# Minibinder mutations at a mixed-charge surface of a BrnT family toxin

This site on a bacterial BrnT family toxin asks a binder to handle several kinds of chemistry at once. An acidic loop carries exposed hydrophobic side chains, a neighbouring strand offers aromatic rings and backbone hydrogen-bonding groups, and a basic helix ends beside a tyrosine. An 89-residue helical minibinder has to cover the nonpolar parts while accommodating charges of both signs. All structures and effects described here are predictions, and none draws on a binding measurement.

Target sequence: MKFVWDEHKNQINIKKHGVSFDEAKEVFDGSPLVYFDVDSSLNEDRYIAIGFSGARLLAVAFVNRDAGTTRIISARKALKSEEKRYGRGY

Starting binder sequence: SMKEDALATIKEMAQFHGEKLDKLYNLVPDSLKGEVEDLLKEVEEMAEKFLKKVEGGEPLDRKKFMDHANKVQRKMRDIMRKARKIMRQ

Co-folded model of the target and the binder:
Amino acid sequence: MKFVWDEHKNQINIKKHGVSFDEAKEVFDGSPLVYFDVDSSLNEDRYIAIGFSGARLLAVAFVNRDAGTTRIISARKALKSEEKRYGRGY
Amino acid sequence: SMKEDALATIKEMAQFHGEKLDKLYNLVPDSLKGEVEDLLKEVEEMAEKFLKKVEGGEPLDRKKFMDHANKVQRKMRDIMRKARKIMRQ
């Protein structure tokens, strides 16, 4: 799987949430719970992946690009409700 | 208990989908609001069916529940795609 992102947005995300996009891409090495992000999908289909980096459970906003490329938009620690859904698998 | 966990799972998923459908309703053109309302009704009806079976002692059918959740996600995406088409015109 190939990842792309805006480096300026990565720096903002580190400052805001304490999560780098390099860490966020680790979520996709496992089995993330993925759902359609209604709130953010007016211009393009956006999704949330909930899954572990090595150390912690994250929620990663992303867009699917062509040729198996994933564009990372933002990343943060998962909410309690997202932890519950991840544990159930849906 | 497994029964209590299953009931909570059904209620939380229905709440999650309901909240997303409320947001979708407010985002789409009026011509699509009926489709959002129909999908909300489907979510509510399916939640009632799952709850009845679990309350009656059946384990939650995880495959059917997952298939339902995935179908709702796909339908929300499809409605948003229709909305984009309309708003581009």

Binder helix 1 runs from the target's helix (Arg85, Arg88) and adjoining Tyr90 to its loop residues Val38, Asp39 and Leu42. Binder helix 3 lies against the target's Tyr90, strand residues Tyr35 and Phe36, and the loop from Ser41 to Asp45. Each step mutates the template, meaning the best design up to that point, and is compared with it. Mutated residues always belong to the binder.

## The basic helix and the aromatic strand

Step 1 changes Glu12 to Arg, Lys20 to Ile and Met76 to Asn, and predicted affinity decreases. Glu12 forms a salt bridge with target Arg88, whereas Arg12 brings a like charge close to it, a plausible source of the penalty. Ile20 still touches target Val38 but cannot pair with Asp39, and Asn76 settles against target Phe36. Target Tyr90 gains contact with binder Phe16 while losing Thr9 and Arg62. The starting design remains the template.

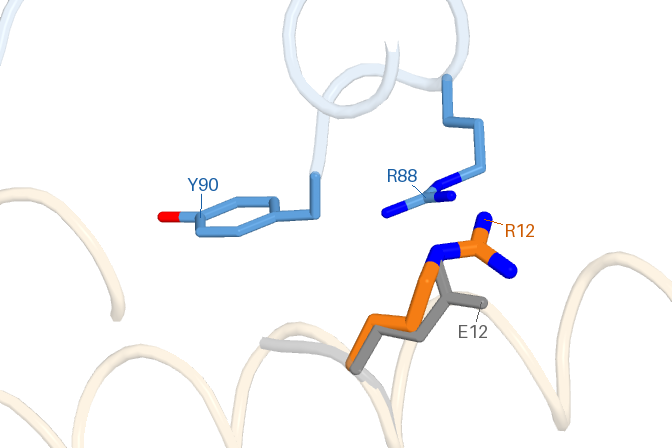
Glu12 to Arg near target Arg88 and Tyr90, with the old binder laid onto the new pose, the old side chain gray, the new one orange and target residues blue. Dashes in these pictures mark polar contacts in a single prediction; the discussion ignores those that don't recur across predictions.

In step 2, Lys20 to Phe, Leu24 to Ile and Arg77 to Phe together bring a large decrease in predicted affinity. No reliable binding geometry emerges, so only the old contacts can be read. Lys20 and Leu24 both meet target Val38, and Arg77 lies across target Phe36 and Asp45. Arginine suits such an aromatic and acidic pair, while phenylalanine offers the carboxylate no partner, although this is only one possible cause.

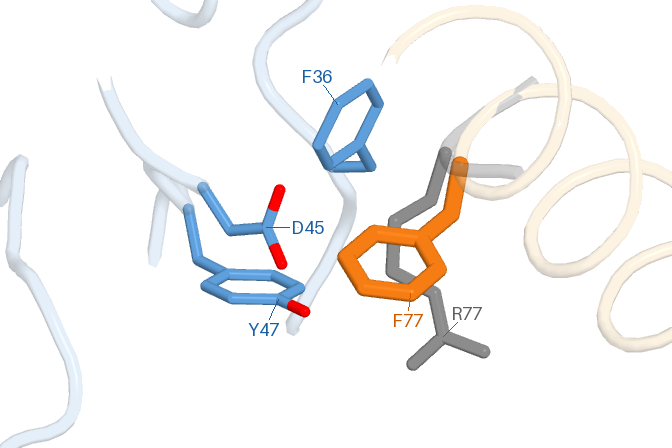
Arg77 to Phe near target Phe36, Asp45 and Tyr47, with the variant laid onto the earlier design's pose.

Step 3 combines Phe16 to Val, Phe65 to Tyr and Gln73 to Met. Predicted affinity decreases sharply. The Phe16 ring rests against target Tyr35 and Arg85, and the shorter valine holds no lasting contact. Met73 touches target Tyr35 and Phe36 but gives up the glutamine's hydrogen bond to the Phe36 backbone. Either loss could matter. Tyr65 stays against target Tyr90, while binder Arg62 leaves that ring and Lys20 loses its salt bridge.

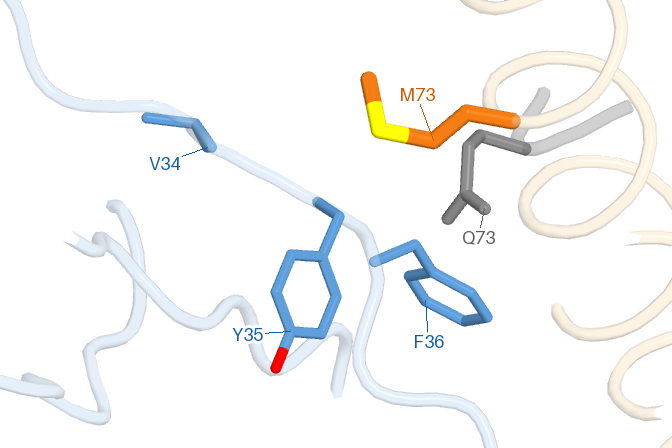
Gln73 to Met beside target Val34, Tyr35 and Phe36.

## The acidic loop

With Phe16 to Asn, Lys20 to Met and Lys23 to Met in step 4, predicted affinity decreases by a large margin. Asn16 only grazes target Arg85 and Arg88, leaving Tyr35 without its aromatic partner. The methionines preserve contact with target Val38 and Asp39, respectively, but neither can form the lysines' salt bridges to Asp39. Binder Arg62 again leaves target Tyr90. The costs of losing the ring and the charges cannot be separated.

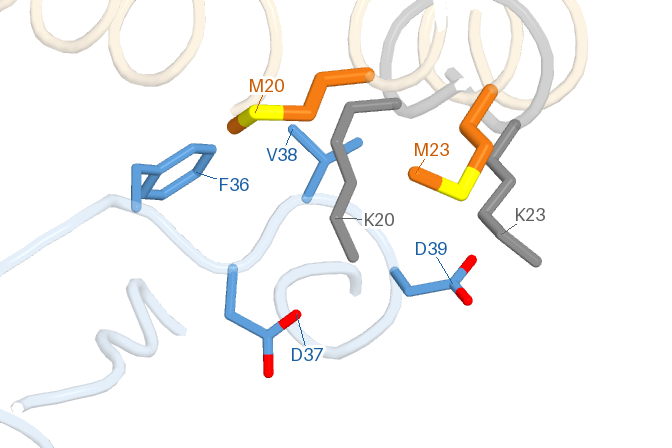
Lys20 to Met and Lys23 to Met along target Phe36, Asp37, Val38 and Asp39.

Step 5 changes only Arg84 to Glu, and the decrease in predicted affinity is large. From helix 3, binder Arg84 forms a salt bridge with target Asp45, donates a hydrogen bond to the Ser41 backbone and lies along Leu42, Asn43 and Glu44. The variant cannot be placed on the target with confidence. Glutamate probably fails here because it lacks the arginine's donor groups and brings negative charge to an already acidic loop.

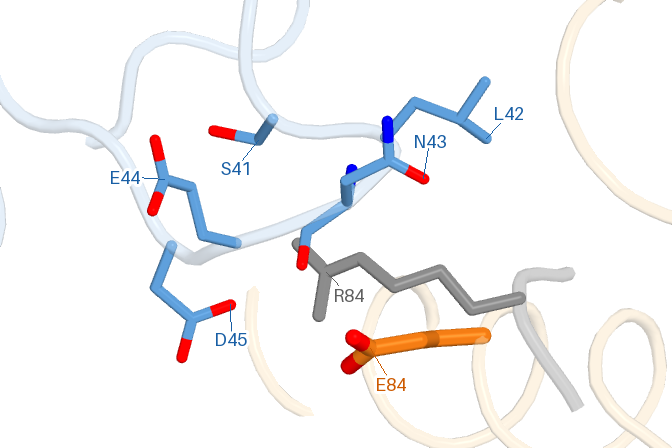
Arg84 to Glu at the target loop from Ser41 to Asp45.

Lys20 to Arg, the sole mutation of step 6, increases predicted affinity. The contacts do not explain why: the lysine touches target Val38 and pairs with Asp39, whereas the arginine merely brushes Tyr35 and Val38. A salt bridge from position 20 therefore appears dispensable, and its loss is a weak explanation for the earlier decreases. The Arg20 design becomes the template.

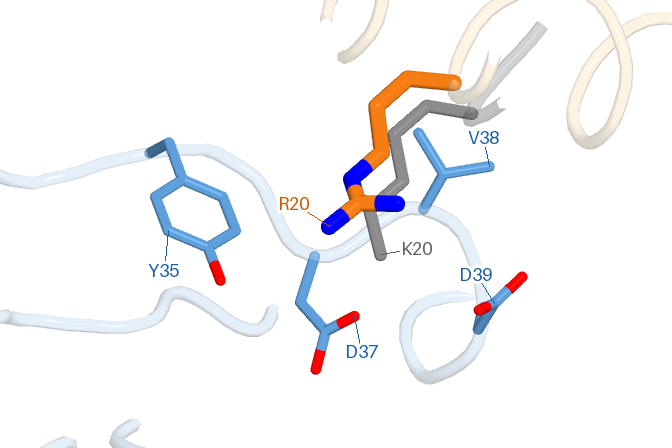
Lys20 to Arg near target Tyr35, Asp37, Val38 and Asp39.

Step 7 introduces Leu27 to His, Ala69 to Met and Arg84 to Gln. Predicted affinity decreases steeply, and the modelled complex is too uncertain to interpret. In the template, Leu27 covers target Val38 and Leu42, Ala69 sits against target Tyr90, and Arg84 hydrogen bonds to the backbone of target Ser41, Leu42 and Glu44. Glutamine can donate hydrogen bonds but cannot replace the salt bridge to Asp45. That deficit fits step 5, though the polar histidine or bulkier methionine may contribute.

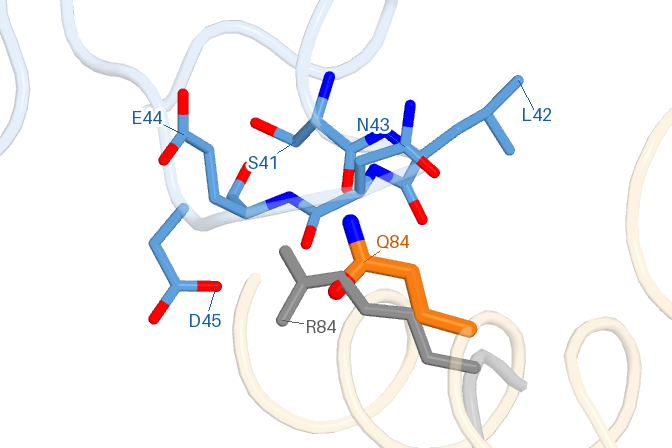
Arg84 to Gln at target Ser41 to Asp45, with the variant laid onto the earlier design's pose.

## The aromatic and aliphatic contacts

A set of Glu12 to Asp, Phe16 to Thr and Leu27 to Trp makes up step 8, in which predicted affinity decreases greatly. The variant has no dependable pose. Aspartate keeps the charge that pairs with target Arg88 but has less reach, threonine removes the ring that meets target Tyr35 and Arg85, and tryptophan may crowd target Val38 and Leu42. Any of these could be responsible.

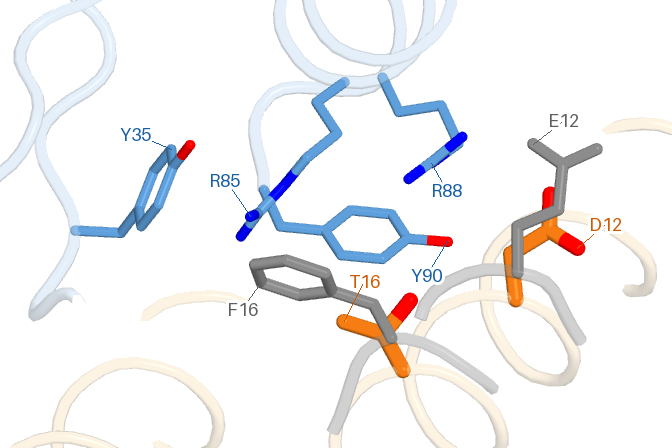
Glu12 to Asp and Phe16 to Thr opposite target Tyr35, Arg85, Arg88 and Tyr90.

Step 9 makes the single mutation Met76 to Leu, and predicted affinity is essentially unchanged. Both side chains make only glancing contact with target Phe36 and Val38, so exchanging one medium-sized hydrophobic group for another seems to matter little at this edge of helix 3. The template keeps Met76.

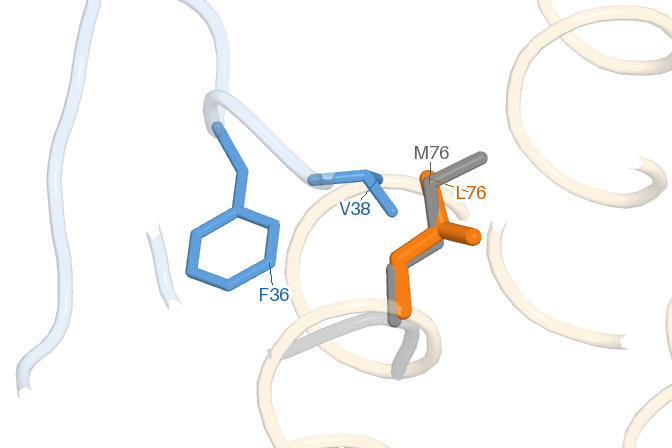
Met76 to Leu near target Phe36 and Val38.

For step 10, Glu12 to Asp, Phe16 to Glu and Met80 to Phe, the result is a large decrease in predicted affinity. The model gives no trustworthy arrangement of the chains. Met80 normally fits among target Phe36, Val38, Ser41 and Leu42, where a rigid ring may be harder to accommodate than a flexible chain. Glu16 might be expected to complement target Arg85, but it sacrifices the aromatic surface facing Tyr35, and position 12 is again shortened.

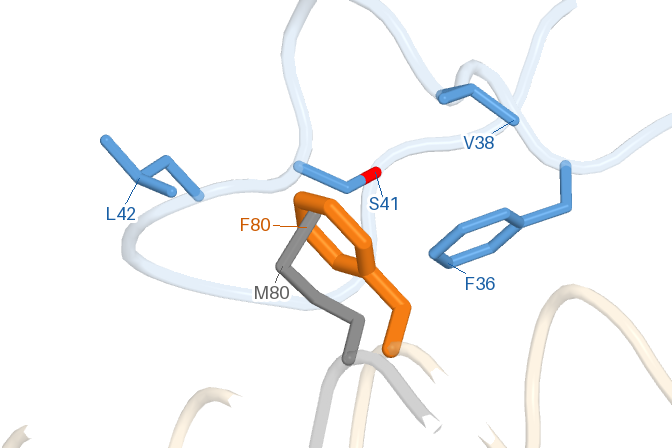
Met80 to Phe among target Phe36, Val38, Ser41 and Leu42.

Step 11 applies Glu12 to Tyr, Leu24 to Gly and Met87 to Lys. Predicted affinity decreases substantially. Tyr12 lies against target Arg85, and the salt bridge to Arg88 is gone. Gly24 retains only a trace of the leucine's contact with target Val38, and glycine may also weaken helix 1. Position 87 stays peripheral, shifting from target Leu42 to Asn43. New contacts from binder Leu27 to target Asp39 and from binder Met76 to target Val38 apparently do not compensate.

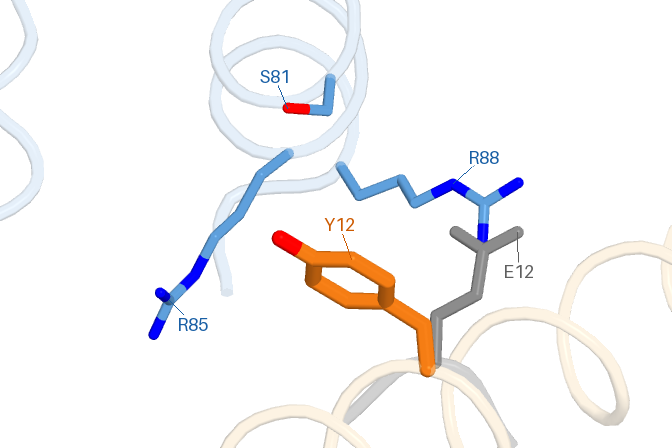
Glu12 to Tyr near target Ser81, Arg85 and Arg88.

When step 12 changes Leu24 to Val alone, predicted affinity decreases. Valine still reaches target Val38, but binder Met80 loses its contact with target Ser41. The shorter, β-branched side chain probably fills this hydrophobic junction less well, and it is also less favorable in a helix. Even a conservative exchange carries a predicted cost here.

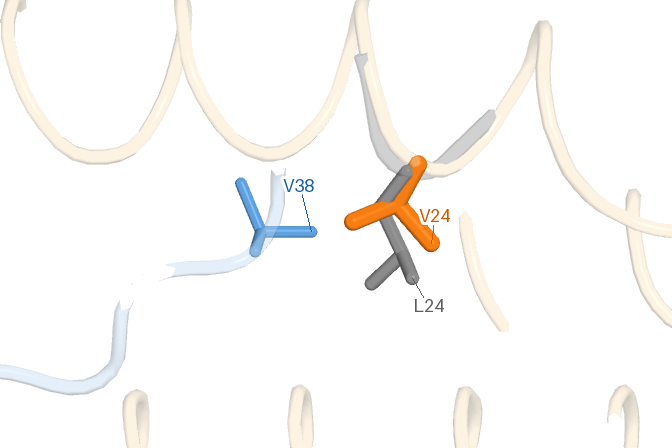
Leu24 to Val against target Val38.

## The loop and strand along helices 1 and 3

Step 13 brings together Leu24 to Ile, Arg84 to Leu and Met87 to Gln, with a large decrease in predicted affinity. Its docking is unresolved. Leu84 can supply neither the backbone hydrogen bonds nor the salt bridge that arginine makes at the target's acidic loop, making it a likely cause. Ile24 also puts a β-branch opposite target Val38, as in step 12, while Gln87 replaces a residue that only skims target Leu42.

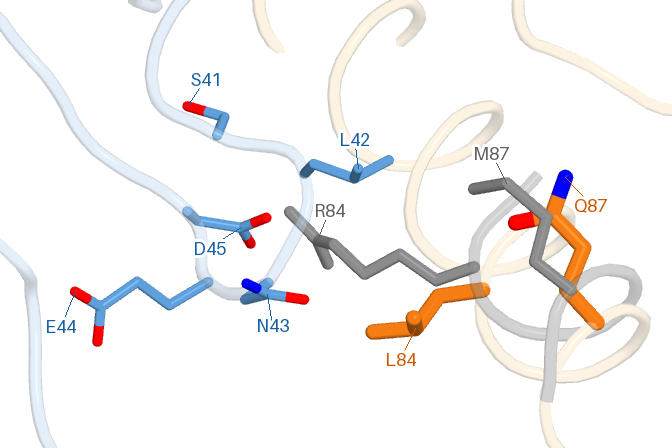
Arg84 to Leu and Met87 to Gln beside target Ser41 to Asp45.

Step 14 consists of Ala69 to Tyr, Arg77 to Gln and Arg81 to Lys. Predicted affinity decreases strongly, although many contacts survive. Tyr69 still meets target Tyr90, and Lys81 maintains the salt bridge to target Asp45. Gln77 keeps target Phe36 but trades Asp45 for Tyr47. Reduced positive charge near Asp45 or extra bulk at position 69 may be involved, but the contacts do not clearly account for so large a change.

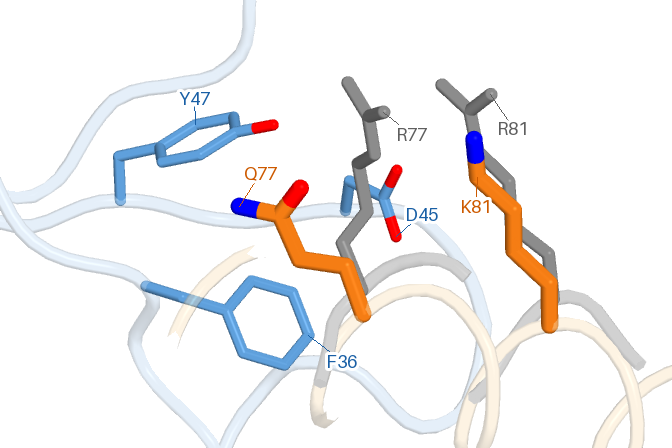
Arg77 to Gln and Arg81 to Lys near target Phe36, Asp45 and Tyr47.

After His17 to Leu, Leu27 to Lys and Met76 to Ile in step 15, predicted affinity decreases. His17 touches and hydrogen bonds to target Tyr90 in the template, and leucine does neither. Lys27 retains target Val38 but exchanges Leu42 for contact with Asp39, without forming a salt bridge. Ile76 rests on target Phe36. Binder Thr9 also loses its close fit with target Arg88, and Phe65 leaves Tyr90. The decrease may reflect loosening at both ends of the interface.

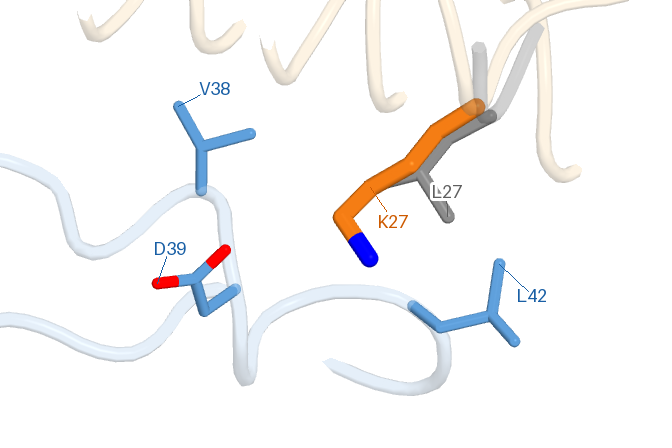
Leu27 to Lys near target Val38, Asp39 and Leu42.

Step 16 combines Arg20 to Gln, Ser31 to Gly and Phe65 to Leu. Predicted affinity increases. Where Arg20 makes only light contact, Gln20 hydrogen bonds to the backbone of target Phe36, a good use of an amide beside a strand. Position 31, in helix 2, has no persistent target contact before or after. Leu65 gives up the phenylalanine's contact with target Tyr90, which binder Glu12 now touches. The new hydrogen bond is a plausible explanation, though it is not tested alone. All three mutations enter the template.

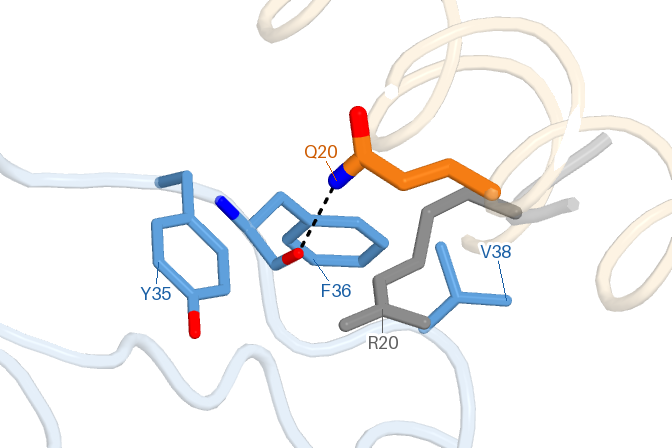
Arg20 to Gln beside target Tyr35, Phe36 and Val38.

In step 17, Ile10 to Val, Met46 to Glu and Met76 to Leu increase predicted affinity. Positions 10, in helix 1, and 46, in helix 2, make no stable contact with the target in either design. Leu76 remains marginal to target Phe36 and Val38, and on its own it was neutral in an earlier template. Binder Arg81 now lies more closely against target Asp45. An indirect effect on the helical bundle is possible, but the contacts leave the gain largely unexplained. All three mutations are kept.

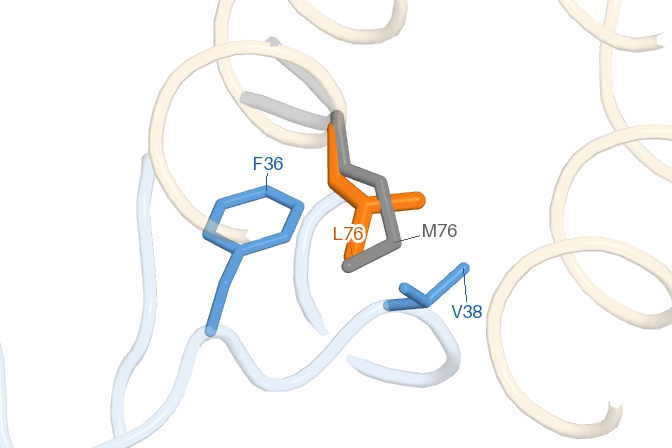
Met76 to Leu beside target Phe36 and Val38.

## The complete interface

The design from step 17 is the best overall, with a confidently modelled interface and a large increase in predicted affinity over the start. It carries Ile10 to Val, Lys20 to Gln, Ser31 to Gly, Met46 to Glu, Phe65 to Leu and Met76 to Leu.

Final binder sequence: SMKEDALATVKEMAQFHGEQLDKLYNLVPDGLKGEVEDLLKEVEEEAEKFLKKVEGGEPLDRKKLMDHANKVQRKLRDIMRKARKIMRQ

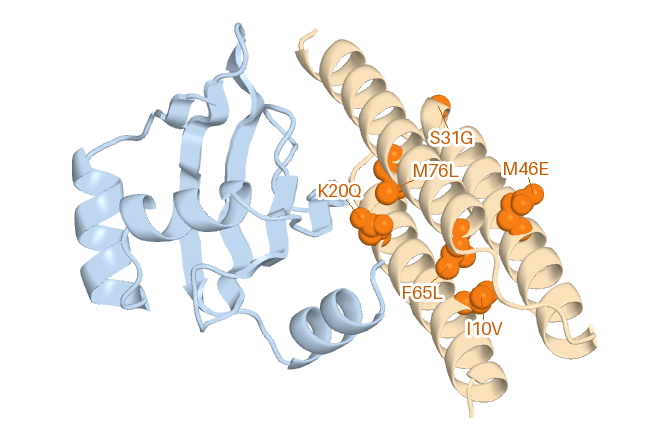
The whole final complex, with the target pale blue, the binder pale orange and side chains that differ from the start as orange spheres.

At the target's acidic loop, the predictions favor positive charge with hydrogen-bond donors. Binder Arg84 has the clearest support, engaging both Asp45 and the loop backbone. Binder Arg77 and Arg81 also meet target Asp45, and Lys23 pairs with target Asp39. The hydrophobic patch of target Phe36, Val38 and Leu42 is served by binder Leu24, Leu27 and Met80, with leucine preferred to valine at position 24.

Along the target's strand, the predictions favor amides at binder positions 20 and 73, both hydrogen bonding to the Phe36 backbone, and an aromatic ring at position 16 against Tyr35 and Arg85. The target's basic helix is complemented by binder Glu12, which in the final model pairs with Lys84 and Arg88, while binder Thr9 hydrogen bonds to Arg88 and Met13 covers Tyr90.

The predictions argue most directly against an acid at binder position 84 and a shortened side chain at 24. They also discourage losing the ring at 16, shortening or removing the acid at 12, and neutralizing 77 or 84, although these were tried only alongside other mutations. A salt bridge from position 20 and a ring at 65 both appear unnecessary.